Student: What are the target and the starting design?

Tutor: The target is a 4-oxalocrotonate tautomerase from Gammaproteobacteria: MLPGAAFGSNGVPLRNRSIPMPNITLILPANAFDAATRQRLLQAVHGAAVRASGLGAEPAQQRLCWVMLQEIAAGHWLCGGQDIGAHCIPCQVEVRIPHGVLDARQRADYARQLHEAIAGCLRPEDPRVLLSSIVMTDIADGHWAANGRLWHLNDFVQAAGYAHLQSQLASA

The design is a 73-residue minibinder: NERERAEKAAKVALRILRDILQAARDQGGEGIDKDFLRRTRRVTEYIAREHKDNPEIQELASQVLALIAELES

Predicted starting complex, target first:
């Protein structure tokens, strides 16, 4: 009689399997928005990323997503060699996702949802045009560590509840 | 000087917007929304008004507005 045999091979699901993914960095010109708008942008990007990443509906799965803000000092962001901030708002979004989670259609939907979430934070009368650059990086299996341990696709699917990949877990 | 820097920034902004609009037109108007067109028209008209004496800016603004009109039709 073994304690692990009583709860069997599935006793592992009882452990907390929190891993911060996807990782999103929102990069903005420092002078583009006030503090209140920056907070709205972070929340909007978080909501879009959770929806587009296919995270499950449980609060614990929703909490896995990290969104970080990086501000670029005034005059340090050139578009075509010029600071065009009086007319346009350049922004960049860097998305890190485990390889195998998204297909091409899902990536296109992801980019659209992120852009719309950011654009939706601009006041209708804002005189500037949003110019977004969204870069998505698939992280090779075994190249993502959380809390000192490497994670693999099945671990991500189990922790995040990626609905589109759940049949894959059932087969294994 | 500040005026020359503002004129260069305005030109580059208009060229970037023109290139985005041309790409959208080449793709049959797919993927560009009404909000982008509205804001681009507004900023282009503002730039044209602020730089009335700059012929290159006036020509760029005219090109941007023509592309917007084409995409709205």
């Amino acid at each position: 009689m073994l304690p692990g045999a009583a709860f069997g091979s599935n006793g592992v699901p009882l452990r907390n399997r929190s891993i911060p993914m996807p990782n999103i960095t929102l990069i903005l010109p420092a002078n583009a928005f006030d503090a209140a708008t920056r907070q709205r942008l972070l929340q909007a990007v978080h909501g879009a990323a959770v929806r587009a990443s296919g995270l499950g509906a449980e609060p614990a799965q929703q909490r896995l997503c990290w969104v970080m803000l990086q501000e670029i000092a005034a005059g340090h962001w050139l578009c075509g060699g010029q600071d065009i901030g009086a007319h346009c708002i350049p922004c960049q979004v860097e998305v890190r996702i485990p390889h195998g989670v998204l297909d091409a259609r899902q990536r296109a939907d992801y980019a659209r949802q992120l852009h719309e979430a950011i654009a939706g934070c601009l006041r209708p009368e804002d005189p500037r045009v949003l110019l977004s650059s969204i870069v998505m990086t698939d992280i090779a299996d075994g190249h993502w560590a959380a809390n000192g341990r490497l994670w693999h696709l099945n671990d991500f699917v189990q922790a995040a509840g990626y609905a589109h990949l759940q049949s894959q877990l059932a087969s294994a | 000087n500040e005026r020359e820097r503002a004129e260069k920034a305005a030109k580059v902004a208009l060229r970037i917007l023109r290139d985005i609009l041309q790409a959208a037109r080449d793709q049959g108007g797919e993927g560009i929304d009404k909000d982008f067109l509205r804001r681009t028209r507004r900023v282009t008209e503002y730039i044209a008004r602020e730089h009335k004496d700059n012929p290159e800016i006036q020509e760029l603004a005219s090109q941007v507005l023509a592309l917007i009109a084409e995409l709205e039709s």

Student: Where do they meet?

Tutor: Mostly on two stretches of the target, Cys79 to Cys88 and Leu122 to Leu131, each largely loop running into strand. The binder's first helix lies mainly against the former, while its second reaches His87 and the latter. All structures and binding outcomes here are computed, not measured. Each step modifies the incumbent, the best design so far.

Student: What does Ala9Gly + Phe36Tyr do?

Tutor: It is computed to be unfavorable. Binder position 36 rests on the target's Val129 either way, and position 9 still only grazes the target. Glycine may loosen the first helix, or tyrosine's hydroxyl may suit a nonpolar spot poorly, but the contacts settle neither.

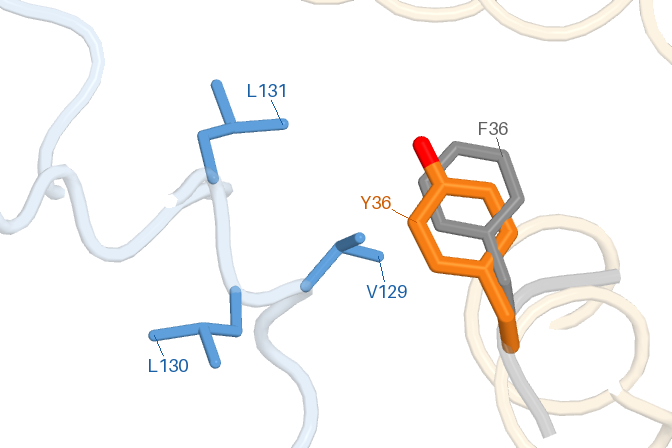
Phe36Tyr near target Val129, Leu130 and Leu131, with the old side chain gray, the new one orange and target residues blue. In every panel, a dashed line is a polar contact in that particular model; the text follows the consensus of the predictions, so the two can differ.

Student: And Ile20Leu + Val43Arg?

Tutor: Predicted affinity increases, and this becomes the incumbent. In the second helix, Val43 lay against the target's His87 and Val129. Arg43 packs against His87 and Pro127 and hydrogen-bonds to His87 and the Ala86 backbone. Position 20 just brushes Leu131 before and after, so arginine's polar reach is the likelier cause, though it isn't tested alone.

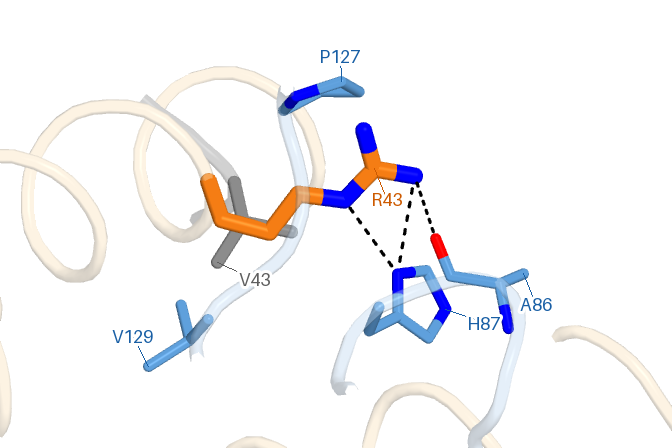
Val43Arg with target Ala86, His87, Pro127 and Val129.

Student: How about Ala13Tyr + Ile16Met, in the first helix?

Tutor: A large predicted loss. Tyr13 keeps alanine's contacts with target Ile84 and His87 and adds Cys88, while residue 16 moves from Cys79 to Ile84 and Leu131. The binder's Leu17 loses Val129. The extra bulk may shift how the helix sits.

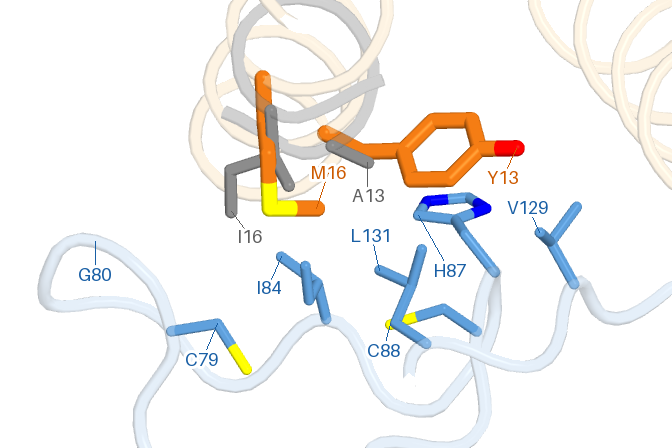
Ala13Tyr + Ile16Met among target Cys79, Ile84, His87, Cys88 and Leu131.

Student: What happens with Leu17Val + Arg38Val?

Tutor: Predicted affinity is about the same, so the incumbent stays. Shortening residue 17 leaves it only skimming the target's Val129, and Val38 cannot make arginine's hydrogen bond to the Pro124 backbone. Both contacts look dispensable, although new packing of binder Ile16 on Leu131 may compensate.

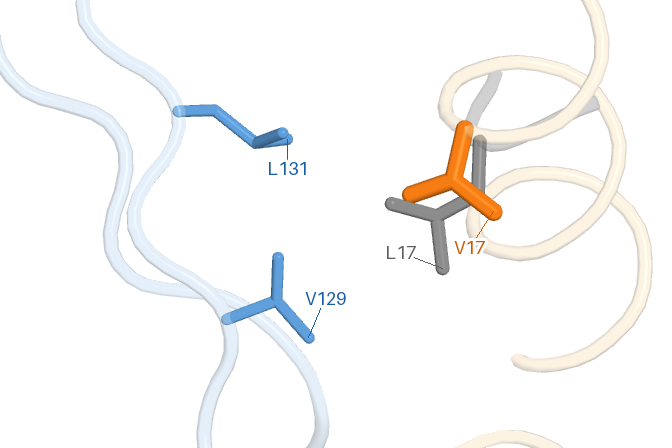
Leu17Val beside target Val129 and Leu131.

Student: Arg43Tyr + Glu59Ser?

Tutor: That design is expected to be a much weaker binder. Tyr43 still hydrogen-bonds to the target's His87, but it gives up the Ala86 backbone and trades Pro127 for Val129. Binder Ile47 also slips off His87. Residue 59, in the third helix, has no lasting contact, so I suspect the rigid ring cannot follow arginine's path.

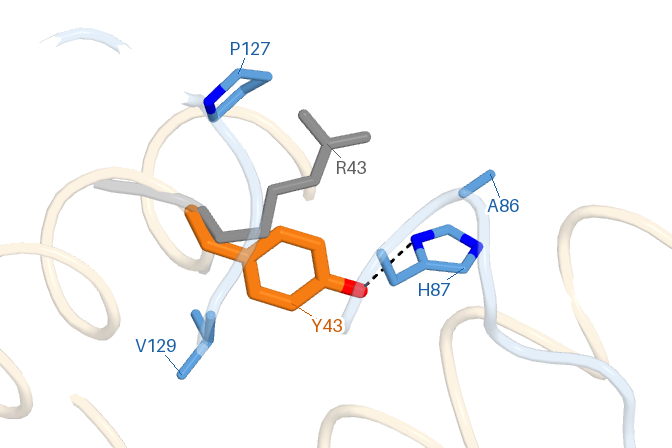
Arg43Tyr with target Ala86, His87, Pro127 and Val129.

Student: What about Arg42Ile alone?

Tutor: Predicted affinity decreases. From the second helix, Arg42 hydrogen-bonds to the target backbone at Pro124 and Asp126 and leans on Glu125. Isoleucine holds none of these. That acidic loop seems to favor a long, positively charged hydrogen-bond donor.

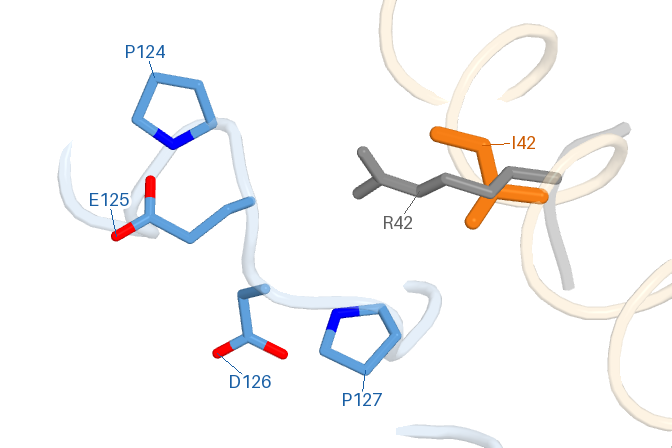
Arg42Ile facing target Pro124, Glu125, Asp126 and Pro127.

Student: And Lys8Ala?

Tutor: It is computed to be roughly neutral and isn't kept. Lys8, early in the first helix, rests on the target's Gln82, which alanine hardly reaches. That contact apparently contributes little.

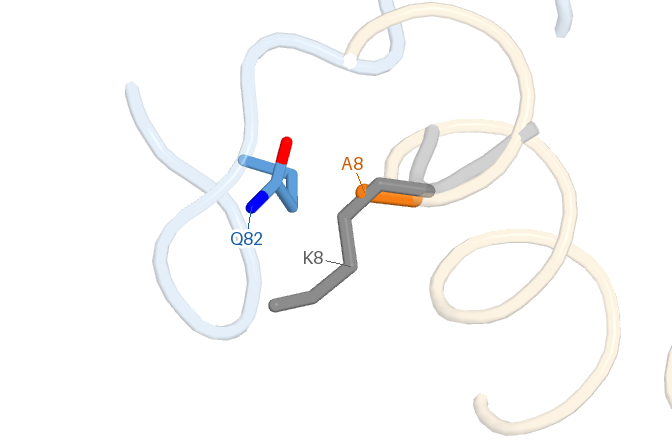
Lys8Ala next to target Gln82.

Student: How does Asp35Ser + Arg43His fare?

Tutor: It brings a predicted loss. His43 hydrogen-bonds to the target's His87 and the Pro127 backbone, but not to Ala86. Binder Arg38 loses its bond to Pro124, and residue 35 its faint touch on Ala119. Histidine, shorter and mostly uncharged, may be a poor substitute for arginine, though serine could share the blame.

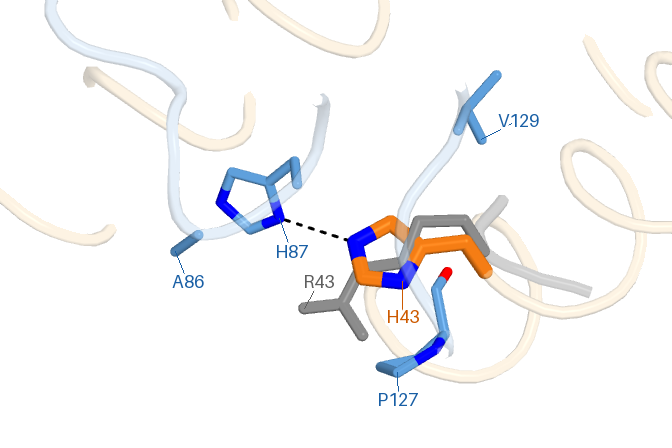
Arg43His with target Ala86, His87, Pro127 and Val129.

Student: What of Arg39Phe + Arg42Ile?

Tutor: Predicted affinity decreases sharply, and the complex can't be placed reliably, so its contacts are unknown. In the incumbent, Arg39 lies on target Leu122 and hydrogen-bonds to the Arg123 and Asp126 backbone. Phenylalanine's ring cannot make those bonds. Arg42Ile alone costs less, which suggests that position 39 matters too.

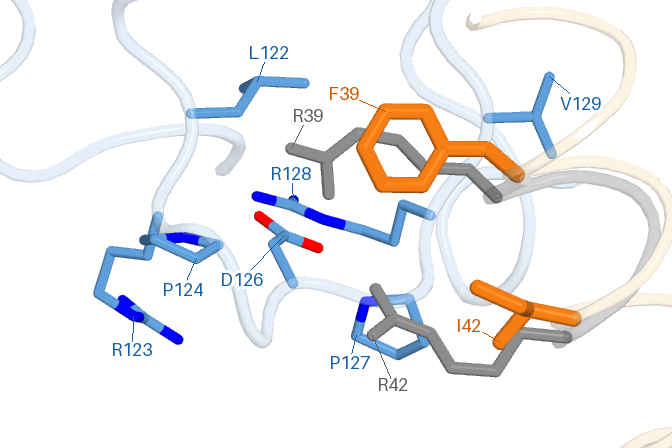
Arg39Phe + Arg42Ile along the target stretch from Leu122 to Val129.

Student: Does Val12Ala make a difference?

Tutor: Predicted affinity hardly moves, and valine stays. In the first helix it covers the target's Gly80, Gln82 and Ile84, whereas alanine keeps only Gln82. The lost packing seems to be worth little.

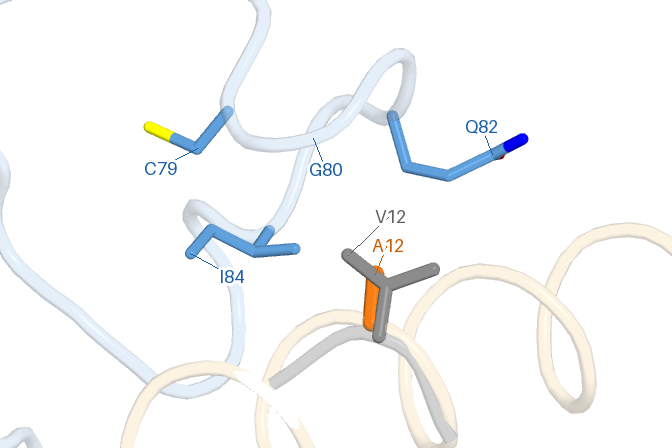
Val12Ala near target Cys79, Gly80, Gln82 and Ile84.

Student: And Ala13Phe + Arg39Glu?

Tutor: The pair is computed to be strongly unfavorable, with no trustworthy arrangement of the complex. A ring may crowd the target's Ile84 and His87, where Ala13 sits, echoing the tyrosine result. Glutamate would also put negative charge where Arg39 donates bonds to the backbone. Either could be responsible.

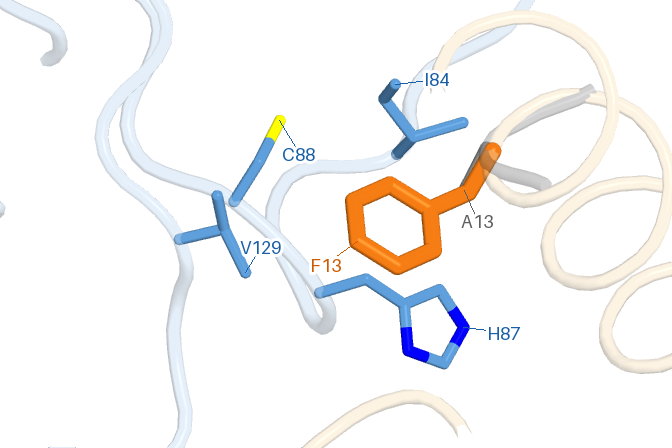
Ala13Phe with target Ile84, His87, Cys88 and Val129.

Student: What does Ile16Val + Arg43Met give?

Tutor: A design expected to be a weaker binder. Met43 packs against the target's His87, Pro127 and Val129 but makes no hydrogen bonds, hinting that length alone is not enough there. Val16 also lets go of Cys79, which may contribute.

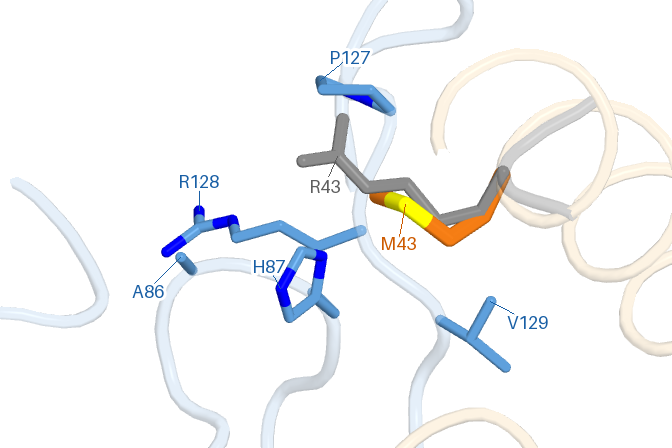
Arg43Met with target Ala86, His87, Pro127, Arg128 and Val129.

Student: How about Ala9Val?

Tutor: There is no clear predicted gain or loss, so alanine remains. Valine turns a glancing touch into real packing on the target's Ile84, and binder Leu17 picks up Cys88. There appears to be room here, but little reward for filling it.

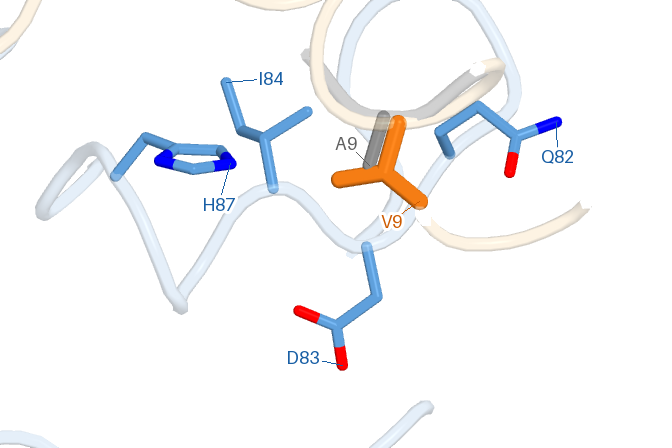
Ala9Val near target Gln82, Asp83, Ile84 and His87.

Student: And Asp19Ile?

Tutor: This change is computed to be favorable and joins the incumbent. Neither residue makes steady contact with the target, so contacts don't explain it. Isoleucine may suit the first helix better than aspartate, or shedding a negative charge may help.

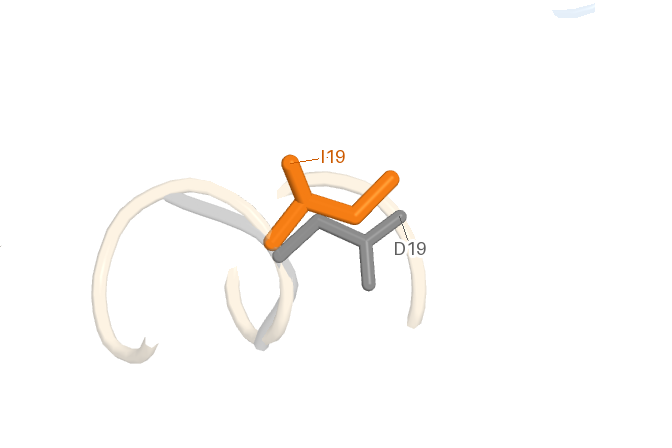
Asp19Ile, with no target residue close enough to be drawn.

Student: What happens with Ile16Met + Arg43Glu?

Tutor: Predicted affinity decreases steeply. Met16 keeps the target's Cys79 and adds Leu131. Glu43 holds on to His87 but loses Pro127 and the Ala86 backbone. Reversing the charge near an acidic loop is a plausible cause, although Met16 has now appeared in both this large loss and an earlier one.

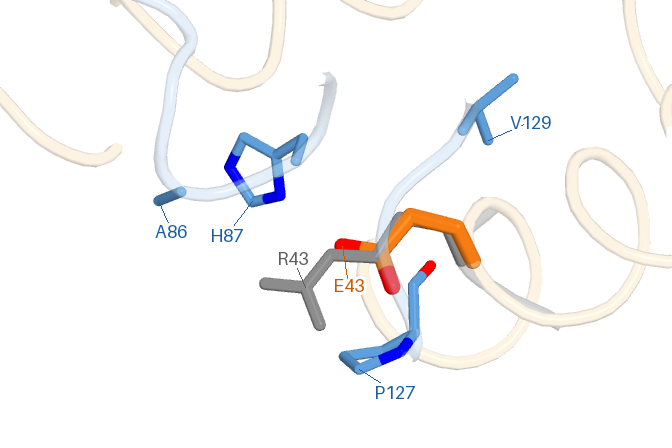
Arg43Glu with target Ala86, His87, Pro127 and Val129.

Student: Val12Phe + Ile47Gln?

Tutor: The predicted loss is large, and the binder's placement is too uncertain to read contacts from. Phenylalanine may be too big for valine's spot by target Gly80, Gln82 and Ile84. Glutamine also replaces the nonpolar side chain that packs on His87 from the second helix. Their effects can't be separated.

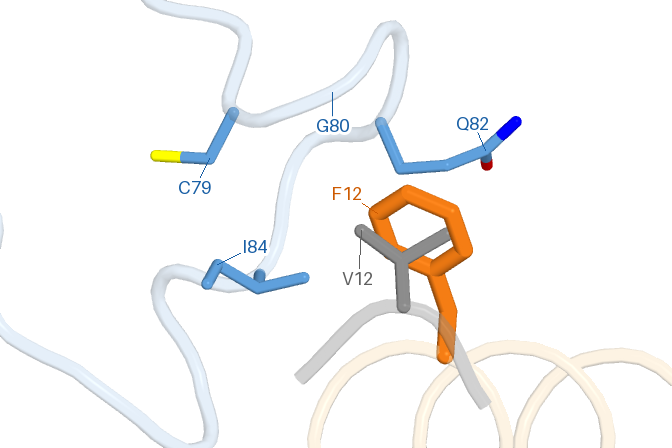
Val12Phe near target Cys79, Gly80, Gln82 and Ile84.

Student: What about Arg39Lys + Arg42Pro?

Tutor: It is expected to be a weaker binder. Lys39 preserves the bonds to the target's Arg123 and Asp126 backbone, but not arginine's packing on Leu122 and Val129. Pro42 loses the bonds to Pro124 and Asp126 and may distort the helix. Since losing Arg42 is costly by itself, lysine's share is unclear.

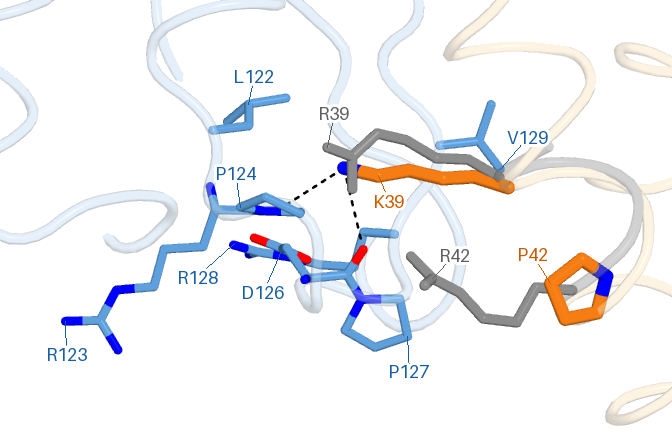
Arg39Lys + Arg42Pro along the target stretch from Leu122 to Val129.

Student: And Leu17Ile + Thr40Ile?

Tutor: Together they are computed to be unfavorable. Ile40, in the second helix, now packs on the target's Val129, while residue 17 all but leaves it. Valine at 17 gave up that contact in a step with little effect, so this exchange doesn't readily explain the loss.

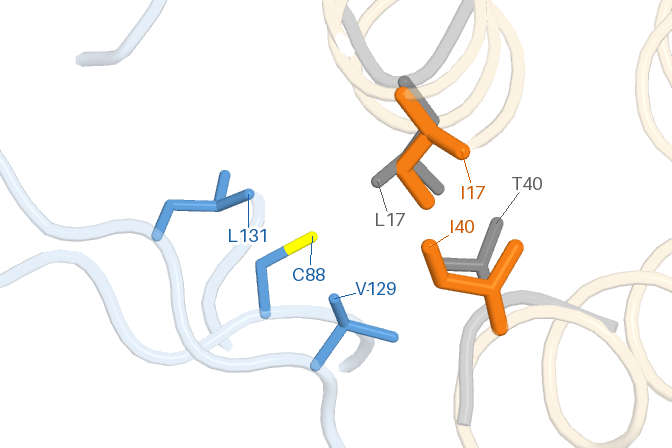
Leu17Ile + Thr40Ile around target Cys88, Val129 and Leu131.

Student: Which design comes out best overall?

Tutor: The one carrying Asp19Ile + Ile20Leu + Val43Arg: NERERAEKAAKVALRILRILLQAARDQGGEGIDKDFLRRTRRRTEYIAREHKDNPEIQELASQVLALIAELES

It is expected to be a stronger binder than the start, and its interface is modelled with confidence. That model also shows binder Asp33 hydrogen-bonding to target His115.

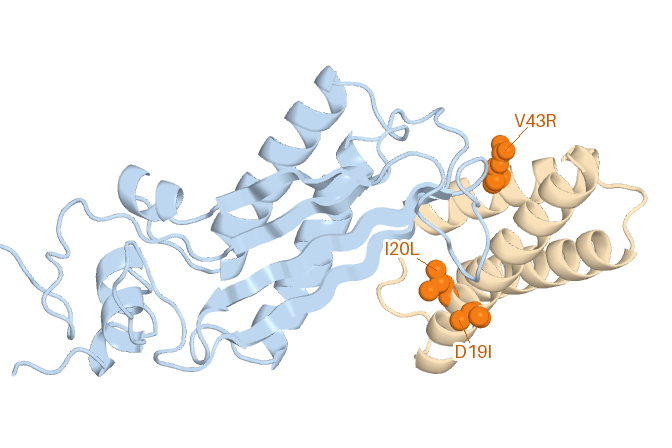
The final complex, with the target pale blue, the binder pale orange and the side chains that differ from the start as orange spheres.

Student: So what does this target want from a binder?

Tutor: The predictions favor arginines on the second helix that reach the target's backbone: Arg39 and Arg42 for the loop from Arg123 to Asp126, and Arg43 for Ala86 as well as the His87 side chain. Only Arg42 is tested alone, but every step replacing any of the three brings a predicted loss.

Around them, the predictions favor keeping the nonpolar packing: small Ala13 against Ile84 and His87, Ile16 on Cys79, Phe36 on Val129 and Ile47 on His87, though this evidence comes from paired changes. Positions 8, 9, 12 and 38 tolerate alanine or valine, and position 19, off the interface, does better with isoleucine than aspartate. They argue against aromatic rings at 12 or 13, acidic or aromatic residues at 39 or 43, and trading the arginines' hydrogen bonds for nonpolar bulk.